Side-chain swaps in a nanobody against a TnsA endonuclease domain protein

The target was a TnsA endonuclease N-terminal domain-containing protein from Endozoicomonadaceae.

Target sequence: MKRRKIGKSRSKRIYGFNSTKSEQHFRVESSLEFDACYHLEFHANISLFQAQPLGYEYKSFGKTAKYTPDFKAIDSHSGQESRLEVKSDKEAESRKFQEIFEHKKAAAEELNTPLDLLTESEIRKEPLLGNLKILYKYRTKSPMDHRHFDIIDLIGAQGPIQIKVLPQMIGLEKKHCYPLIYDLLARGVLIPTSPLEETALNSLSFVRVQS

Starting nanobody, numbered sequentially along the chain: EVQLVESGGGLVQPGGSLRLSCAASGRKSLITALAWFRQAPGQEREFVAGIEVKGGRTLYADSVRGRFTNSRDNSKNTLYLQMNSLRAEDTAVYYCAAKLYARFFSRAELKYSDYWGQGTLVTVSS

Backbone model:
């Protein structure tokens, strides 16, 4: 009888991310890169981002090496391209990483495509990350309809309103109303009165029209 | 990564003016907003002024509206706070802040800015 092998190396999971703003499906090989996608998707100044962009060469200790950043991002105002590296806090703190990363940054600067670092602490801020995942779940690309505008008009006239009371005020069931409210938050048309960094979004949250 | 260094603080008489500067070193392409906060002795840190990097929208605390102007020099990567008609209650340590990720632009979100300077002291005294 064949002995079952124990202790096989586990491969990293492949994570699929559908980017609405980039109109692309990405595959990334770490949960940290996956979590970074939510920040990039909702970043007000990014029009497009891409996983696994073209790499570039840099000099390290008198030798030429190749490097592929985790993402590239395009500024929505200027069209400026930048590159992003995602790293755990432990790895980002190591002297070896920091020294090499400075060489990578210097080469990126020469190419006029600056390289930035995104750390685990910057990506995994709660409740912010969880809130972005909620907004992503409800985000739509379709044009707003009369129900969206009815909600906007009501909140605009009344000031800040708690999400849980909106279905009754609009005359919609919760299962139809809540997705519209979260979609309006995802579009940036509504804003929560408590920052996404402070409070988890739920039906107790208050929303207002962004002015 | 991003380092924010404030300057321009000092002693000024009531009714006087000062201009604070915040020099940013290092570049972070994901910064969406810049702000000034202040903290008087025995008080909590409070919002003073904010500016959205894209589009240039500005926010001001009610206590400084009309007297303070927040502005930005993109070419020098520098944030400015022009403070006019200074009052004794404007005495505080003034902090520059930078917000890395902002879905919304509000004073409440700017409180959770990702990068902060060390501060510069402003004293308004006769």
């Amino acid at each position: 009888m064949k002995r079952r092998k124990i202790g096989k190396s586990r491969s990293k999971r492949i994570y699929g991310f559908n980017s609405t703003k980039s109109e692309q499906h990405f595959r990334v090989e770490s949960s940290l890169e996956f979590d970074a996608c939510y920040h990039l998707e909702f970043h007000a100044n990014i029009s497009l981002f891409q996983a696994q962009p073209l790499g570039y060469e840099y000099k390290s200790f008198g030798k030429t090496a190749k490097y592929t950043p985790d993402f590239k991002a395009i500024d929505s105002h200027s069209g400026q391209e930048s590159r992003l590296e995602v790293k755990s806090d432990k790895e980002a703190e190591s002297r070896k990483f920091q020294e090499i990363f400075e060489h990578k940054k210097a080469a990126a600067e020469e190419l006029n495509t600056p390289l930035d670092l995104l750390t685990e602490s910057e990506i995994r801020k709660e409740p912010l990350l969880g809130n972005l995942k909620i907004l992503y779940k409800y985000r739509t690309k379709s044009p707003m309809d009369h129900r969206h505008f009815d909600i906007i008009d009501l909140i605009g006239a009344q000031g800040p309103i708690q999400i849980k009371v909106l279905p009754q005020m609009i005359g919609l069931e919760k299962k139809h109303c809540y997705p519209l409210i979260y979609d309006l938050l995802a579009r940036g048309v509504l804003i929560p009165t408590s920052p996404l960094e402070e409070t988890a979004l739920n039906s107790l949250s208050f929303v207002r029209v962004q002015s | 990564e991003v380092q924010l260094v404030e300057s321009g603080g000092g002693l000024v008489q009531p009714g006087g003016s000062l201009r604070l500067s915040c020099a940013a070193s290092g570049r972070k392409s994901l910064i969406t907003a810049l702000a000034w906060f202040r903290q008087a002795p025995g008080q909590e840190r409070e919002f003073v002024a904010g500016i959205e990097v894209k589009g240039g929208r500005t926010l001001y605390a009610d206590s400084v509206r009309g007297r303070f102007t927040n502005s930005r020099d993109n070419s020098k990567n520098t944030l400015y706070l022009q403070m006019n008609s200074l009052r004794a209650e404007d005495t505080a340590v003034y902090y520059c802040a930078a917000k890395l990720y902002a879905r919304f632009f509000s004073r409440a979100e700017l409180k959770y800015s990702d990068y902060w300077g060390q501060g510069t002291l402003v004293t308004v005294s006769s």

All structures and outcomes below are unverified predictions, computed rather than measured.

Variant 1. The binder's tyrosine 101, in CDR3, was changed to phenylalanine. It had rested against the target's His39, His43 and Glu122. The swap boosted predicted binding, and this variant became the parent. Phe101 kept both histidines and exchanged Glu122 for Leu118, suggesting that this partly nonpolar site preferred a ring without a hydroxyl.

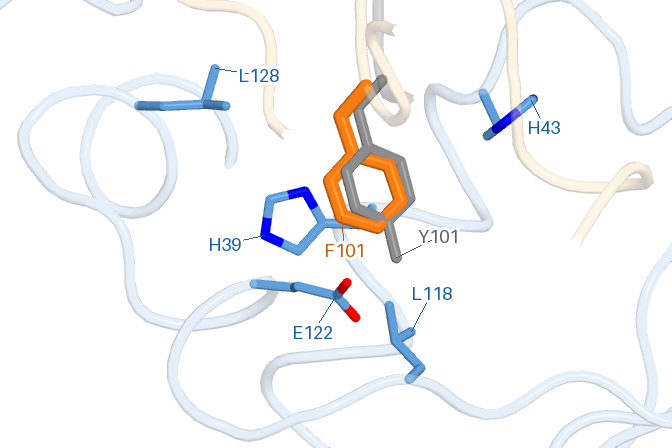
Tyrosine 101 to phenylalanine near the target's His39, His43, Leu118 and Glu122, with the old side chain gray, the new one orange and target residues blue. These views use one predicted model apiece and draw its polar contacts as dashes; the description keeps to bonds found in a majority of the models.

Variant 2. Two CDR3 swaps were combined: arginine 103 to lysine and aspartate 114 to proline. Arg103 had contacted the target's Phe42 and hydrogen-bonded to its Ala186 backbone, while Asp114 formed a salt bridge with target Lys125. The predicted effect was a loss of binding, and the parent was kept. Lys103 preserved the arginine's contacts, but Pro114 had no lasting partner. The missing salt bridge or proline's backbone constraint may have been responsible.

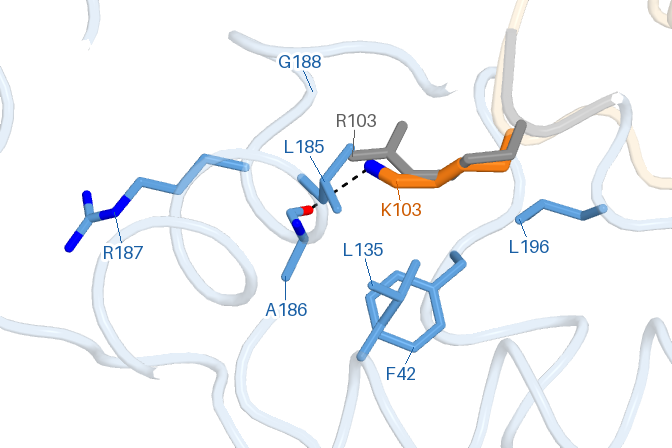
Arginine 103 to lysine near the target's Phe42, Ala186 and Arg187.

Variant 3. The swaps were serine 29 to glutamine in CDR1 and phenylalanine 101 to leucine. Ser29 had hydrogen-bonded to the target's Ser82 and Asp116, and Phe101 lay against its His39, His43 and Leu118. Modelled binding was greatly diminished, so neither swap was kept. Gln29 retained the backbone bond to Asp116 but lost the side-chain bonds, and Leu101 reached only His39. Either a poorer polar fit or the missing ring could have contributed.

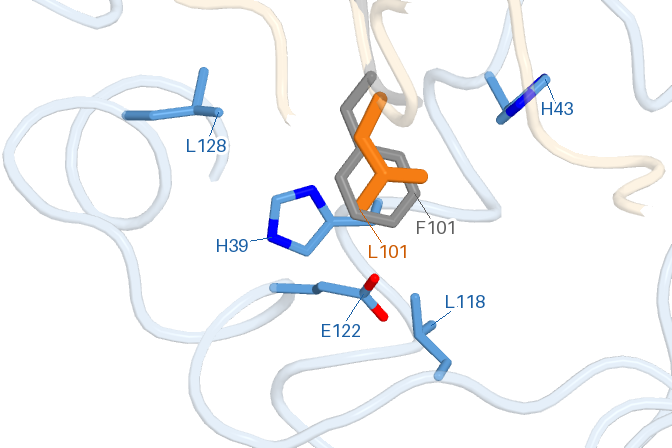
Phenylalanine 101 to leucine near the target's His39, His43 and Leu118.

Variant 4. This variant combined threonine 32 to alanine in CDR1 with alanine 102 to glycine and phenylalanine 104 to tyrosine in CDR3. On the target, Thr32 had contacted His43, Ala102 had grazed Ala44, and Phe104 had covered Gly188, Ile191 and Pro192. Together the swaps improved predicted binding and gave the new parent. Ala32 and Gly102 made only slight contact, while Tyr104 hydrogen-bonded to the target's Leu185 backbone and lay against Ile191, Pro192 and Leu196. A ring with a polar tip plausibly suited this patch, but no swap could be credited alone.

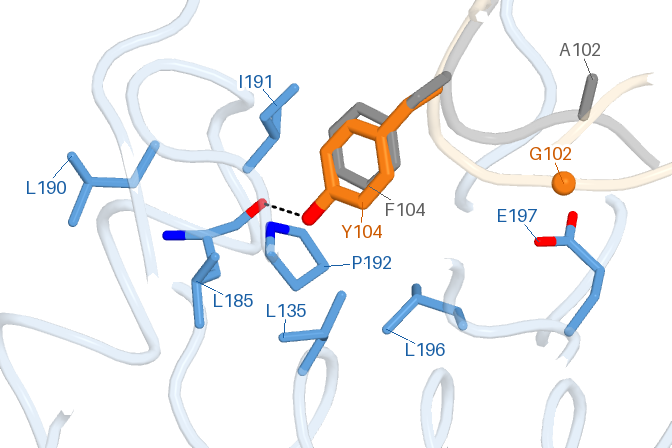
Phenylalanine 104 to tyrosine and alanine 102 to glycine near the target's Leu185, Ile191, Pro192 and Leu196.

Variant 5. The swaps were lysine 28 to arginine in CDR1 and lysine 54 to serine in CDR2. In the parent, Lys28 only brushed the target's Asp116, and Lys54 lay against its Ala44, bonding to the backbone. The pair boosted computed binding and was carried forward. Arg28 formed a salt bridge with the target's Glu109, contacted Pro114 and bonded through its backbone to Asp116. Ser54 hydrogen-bonded to target Asn45 and Ser76. Arginine's reach and serine's compact polar group may both have helped.

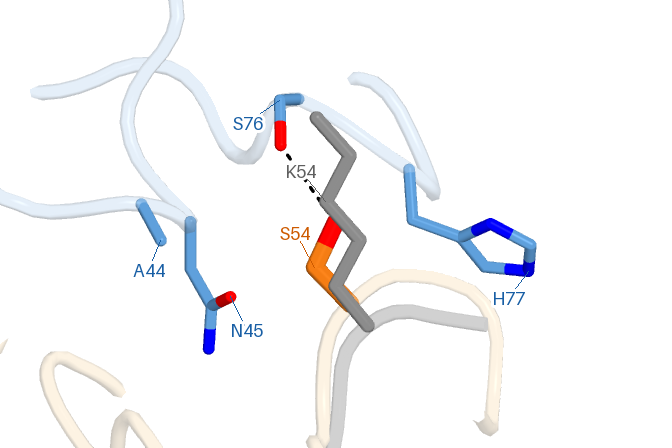
Lysine 54 to serine near the target's Ala44, Asn45, Ser76 and His77.

Variant 6. Alanine 32 to glycine, glycine 55 to serine and arginine 103 to lysine were tested together. Ala32 had grazed the target's His43 and Asn45, and Gly55 its His77. Arg103 contacted target Phe42, Arg187 and Gly188 and bonded to the backbones of Ala186 and Arg187. The prediction was essentially no change in binding, and the parent stood. Gly32 and Ser55 contributed little contact, while Lys103 held Phe42 and Ala186. Lysine thus seemed tolerable, pointing to Pro114 as the likelier liability in variant 2.

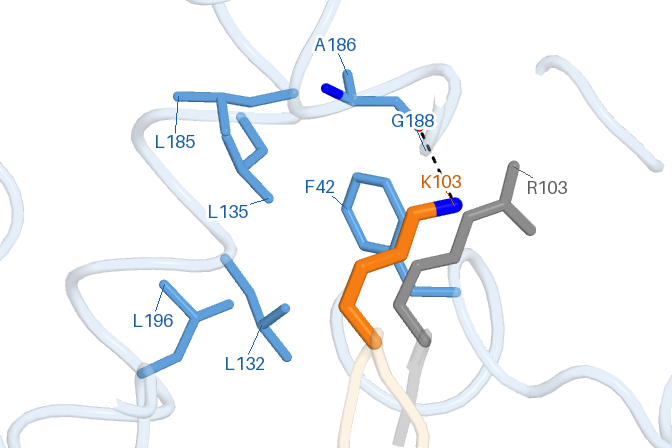
Arginine 103 to lysine near the target's Phe42, Ala186 and Gly188.

Variant 7. The swaps were serine 54 to leucine, glycine 55 to leucine and tyrosine 104 to serine. Ser54 had bonded to the target's Asn45 and Ser76, Gly55 had skimmed His77, and Tyr104 had covered the patch from Leu185 to Leu196. Predicted binding was sharply diminished, and the variant was dropped. Leu54 stayed in contact without hydrogen bonds, while Leu55 and Ser104 had no stable partners. Uncovering the hydrophobic patch was a likely cause, possibly compounded by the CDR2 swaps.

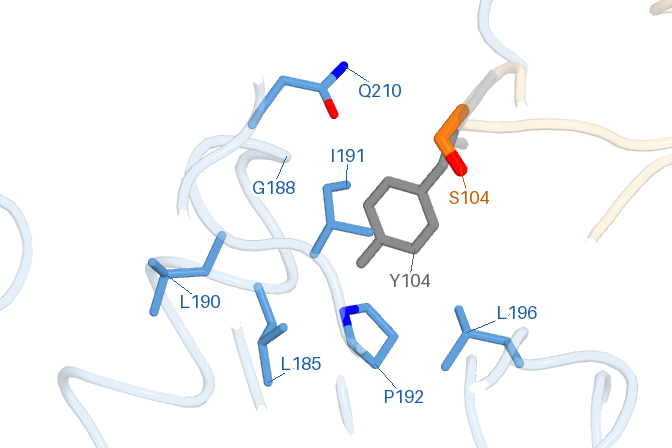
Tyrosine 104 to serine near the target's Leu185, Ile191, Pro192 and Leu196.

Variant 8. Arginine 28 to methionine was paired with tyrosine 115 to arginine at the end of CDR3. Arg28 had engaged the target's Glu109, Pro114 and Asp116, and Tyr115 had rested on and hydrogen-bonded to its Glu122. The swaps impaired modelled binding and were not kept. Arg115 formed a salt bridge with Glu122, but Met28 lost steady contact with the target. The new charge pair apparently could not offset the loss of Arg28, the tyrosine ring, or both.

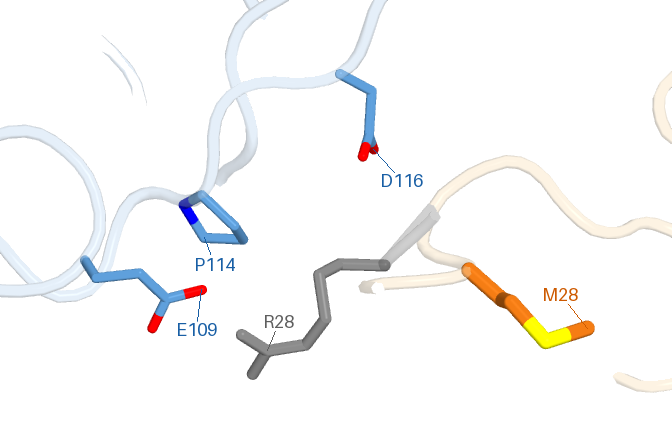
Arginine 28 to methionine near the target's Glu109, Pro114 and Asp116.

Variant 9. The only swap was arginine 57 to asparagine, at a CDR2 position that had brushed the target's Gln210 and Ser211. It did not appreciably alter predicted binding, so the parent remained. Asn57 made no persistent contact, consistent with a peripheral position where the charge mattered little.

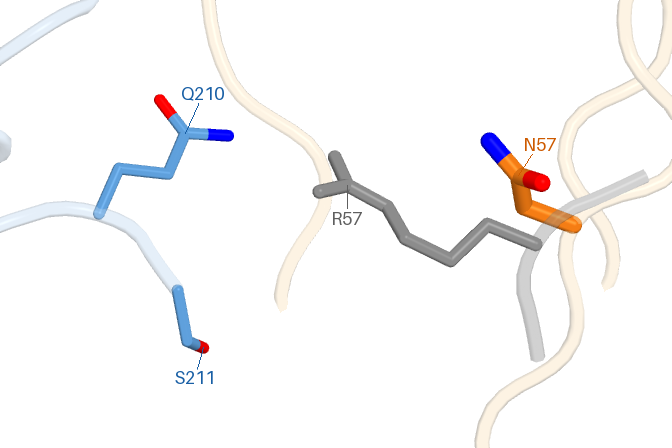
Arginine 57 to asparagine near the target's Gln210 and Ser211.

Variant 10. In CDR3, phenylalanine 105 was changed to tyrosine. Phe105 had bonded through its backbone to the target's Gln210. The computed outcome was no clear change in binding, and the swap was set aside. Tyr105 lost that bond and only skimmed target Phe42 and Ala44, suggesting that the bond was dispensable and the hydroxyl found no useful partner.

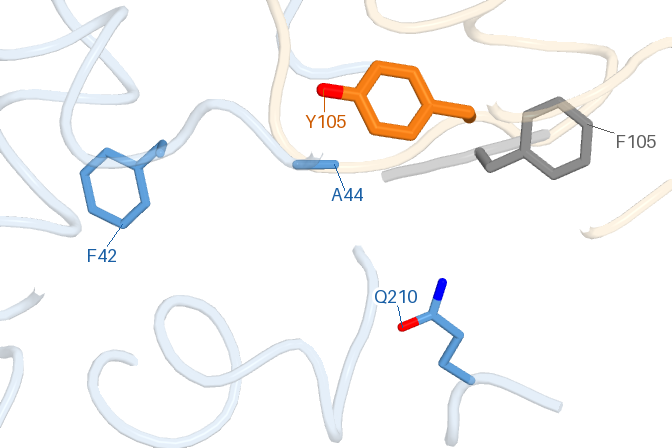
Phenylalanine 105 to tyrosine near the target's Phe42, Ala44 and Gln210.

Variant 11. Here tyrosine 104 to tryptophan was examined. Tyr104 had bonded to the target's Leu185 backbone and contacted Leu185, Gly188, Ile191, Pro192 and Leu196. Predicted binding was largely unaffected, and tyrosine was retained. Trp104 covered the same patch plus Leu190, bonding instead to the Gly188 and Leu190 backbones. The site appeared to accept a larger ring without rewarding it.

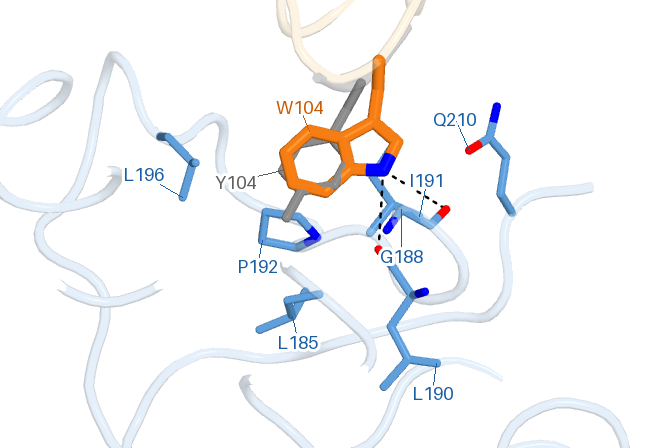
Tyrosine 104 to tryptophan near the target's Leu185, Gly188, Leu190 and Ile191.

Variant 12. The swaps were phenylalanine 101 to tyrosine, arginine 103 to asparagine and tyrosine 104 to glutamine. On the target, Phe101 had contacted His39, Leu118 and Glu122, Arg103 had engaged Phe42 and Ala186 through Gly188, and Tyr104 had filled the neighboring patch. The combination severely impaired modelled binding and was discarded. Tyr101 lost Leu118, Asn103 kept only Phe42 and Ala186, and Gln104 reached only Ile191. The more polar loop probably buried less nonpolar surface, though each swap's share was unresolved.

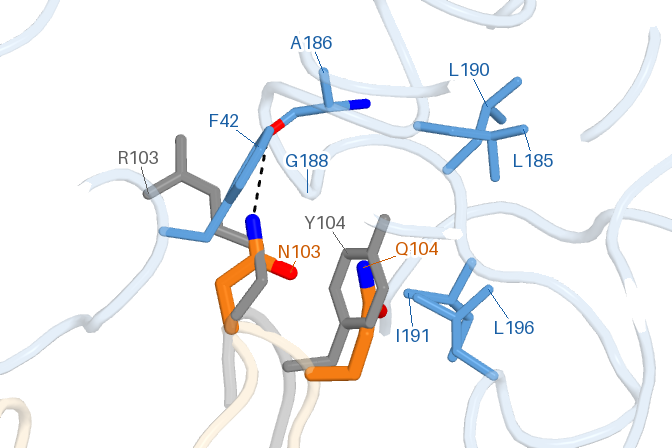
Tyrosine 104 to glutamine and arginine 103 to asparagine near the target's Phe42, Ala186 and Ile191.

Variant 13. This variant combined leucine 30 to isoleucine and alanine 32 to asparagine in CDR1 with tyrosine 104 to phenylalanine. Leu30 had nestled among the target's Leu40, His43, Ile46 and Leu84, Ala32 had grazed His43 and Asn45, and Tyr104 had bonded to Leu185. The swaps left predicted binding about the same, and the parent was kept. Ile30 contacted target Ile46, Leu84 and Leu118, and Asn32 bonded to Asn45. Phe104 lost the Leu185 bond but still covered Ile191, Pro192 and Leu196. The ring probably mattered more than its hydroxyl, although Asn32 may have compensated.

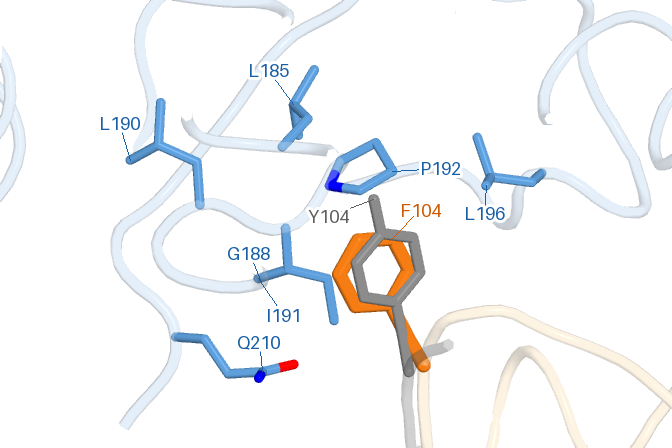
Tyrosine 104 to phenylalanine near the target's Leu185, Ile191, Pro192 and Leu196.

Variant 14. The binder's CDR3 received glycine 102 to lysine and glutamate 109 to valine. Gly102 had shared a backbone hydrogen bond with the target's Ala44, and the binder's Glu109 lay against target Pro195, near the like-charged Glu197. The prediction was little change in binding, so neither swap was adopted. Both new residues made only glancing contacts, and the Ala44 bond disappeared. Relief of charge repulsion may have balanced the lost contacts.

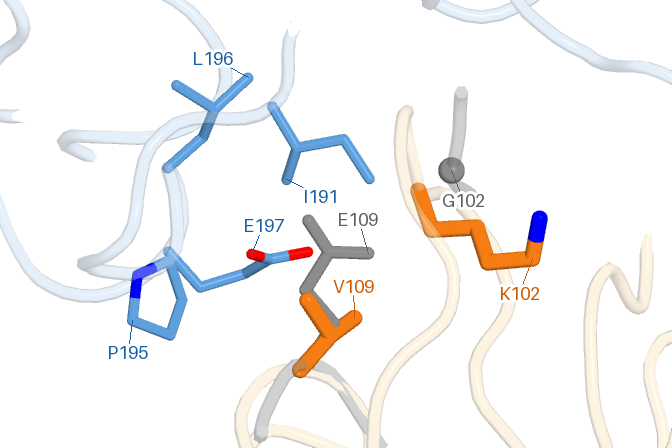
Glutamate 109 to valine and glycine 102 to lysine near the target's Pro195 and Glu197.

Variant 15. Phenylalanine 101 to tyrosine was paired with tyrosine 104 to glycine. Phe101 had contacted the target's His39, Leu118 and Glu122, and Tyr104 had spanned the patch around its Ile191. Computed binding was diminished, and the parent stood. Tyr101 exchanged Leu118 for His43, Gly104 made no lasting contact, and the binder's Arg103 lost target Arg187. Both swaps probably contributed, given variant 1 and the decline in every variant lacking a ring at 104.

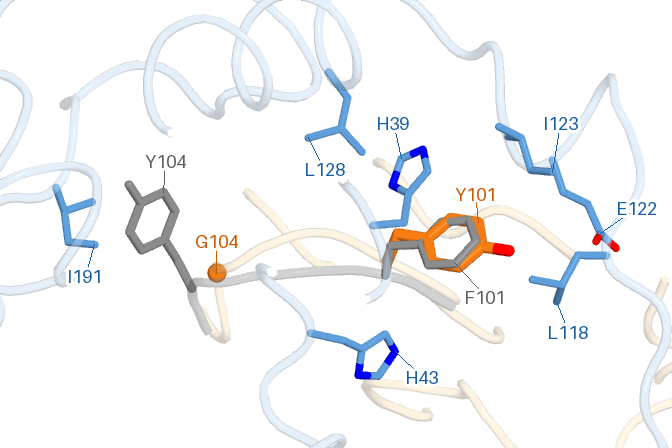
Phenylalanine 101 to tyrosine and tyrosine 104 to glycine near the target's His39, His43, Leu118 and Ile191.

The best design was variant 5, which carried Arg28, Ala32, Ser54, Phe101, Gly102 and Tyr104. Its interface was modelled with confidence, and its predicted binding was far better than that of the starting nanobody.

Final sequence: EVQLVESGGGLVQPGGSLRLSCAASGRRSLIAALAWFRQAPGQEREFVAGIEVSGGRTLYADSVRGRFTNSRDNSKNTLYLQMNSLRAEDTAVYYCAAKLFGRYFSRAELKYSDYWGQGTLVTVSS

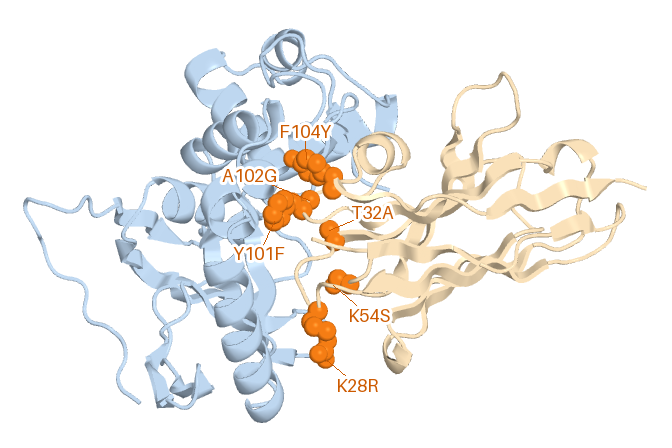
The final complex, with the target pale blue, the binder pale orange and side chains that differ from the start as orange spheres.

Overall, the predictions favored aromatic side chains at two CDR3 positions of the binder. Phenylalanine was preferred at 101, against the target's His39 and Leu118. At 104, tyrosine, tryptophan or phenylalanine covered the target's Ile191, Pro192 and Leu196. Between them, position 103 accepted arginine or lysine, which reached the target's Ala186 backbone.

On evidence from combined swaps, the predictions also favored arginine at 28 for the target's Glu109, serine at 29 and 54 for hydrogen bonding, and an aliphatic residue at 30. They supported keeping Asp114 opposite target Lys125 and Tyr115 against target Glu122. Binder positions 32, 57, 102, 105 and 109 tolerated the swaps tried. The clearest thing to avoid was a small or polar nonaromatic residue at 104. Tyrosine or leucine at 101, glutamine at 29, methionine at 28, leucine at 54 and proline at 114 also appeared in designs with weaker predicted binding.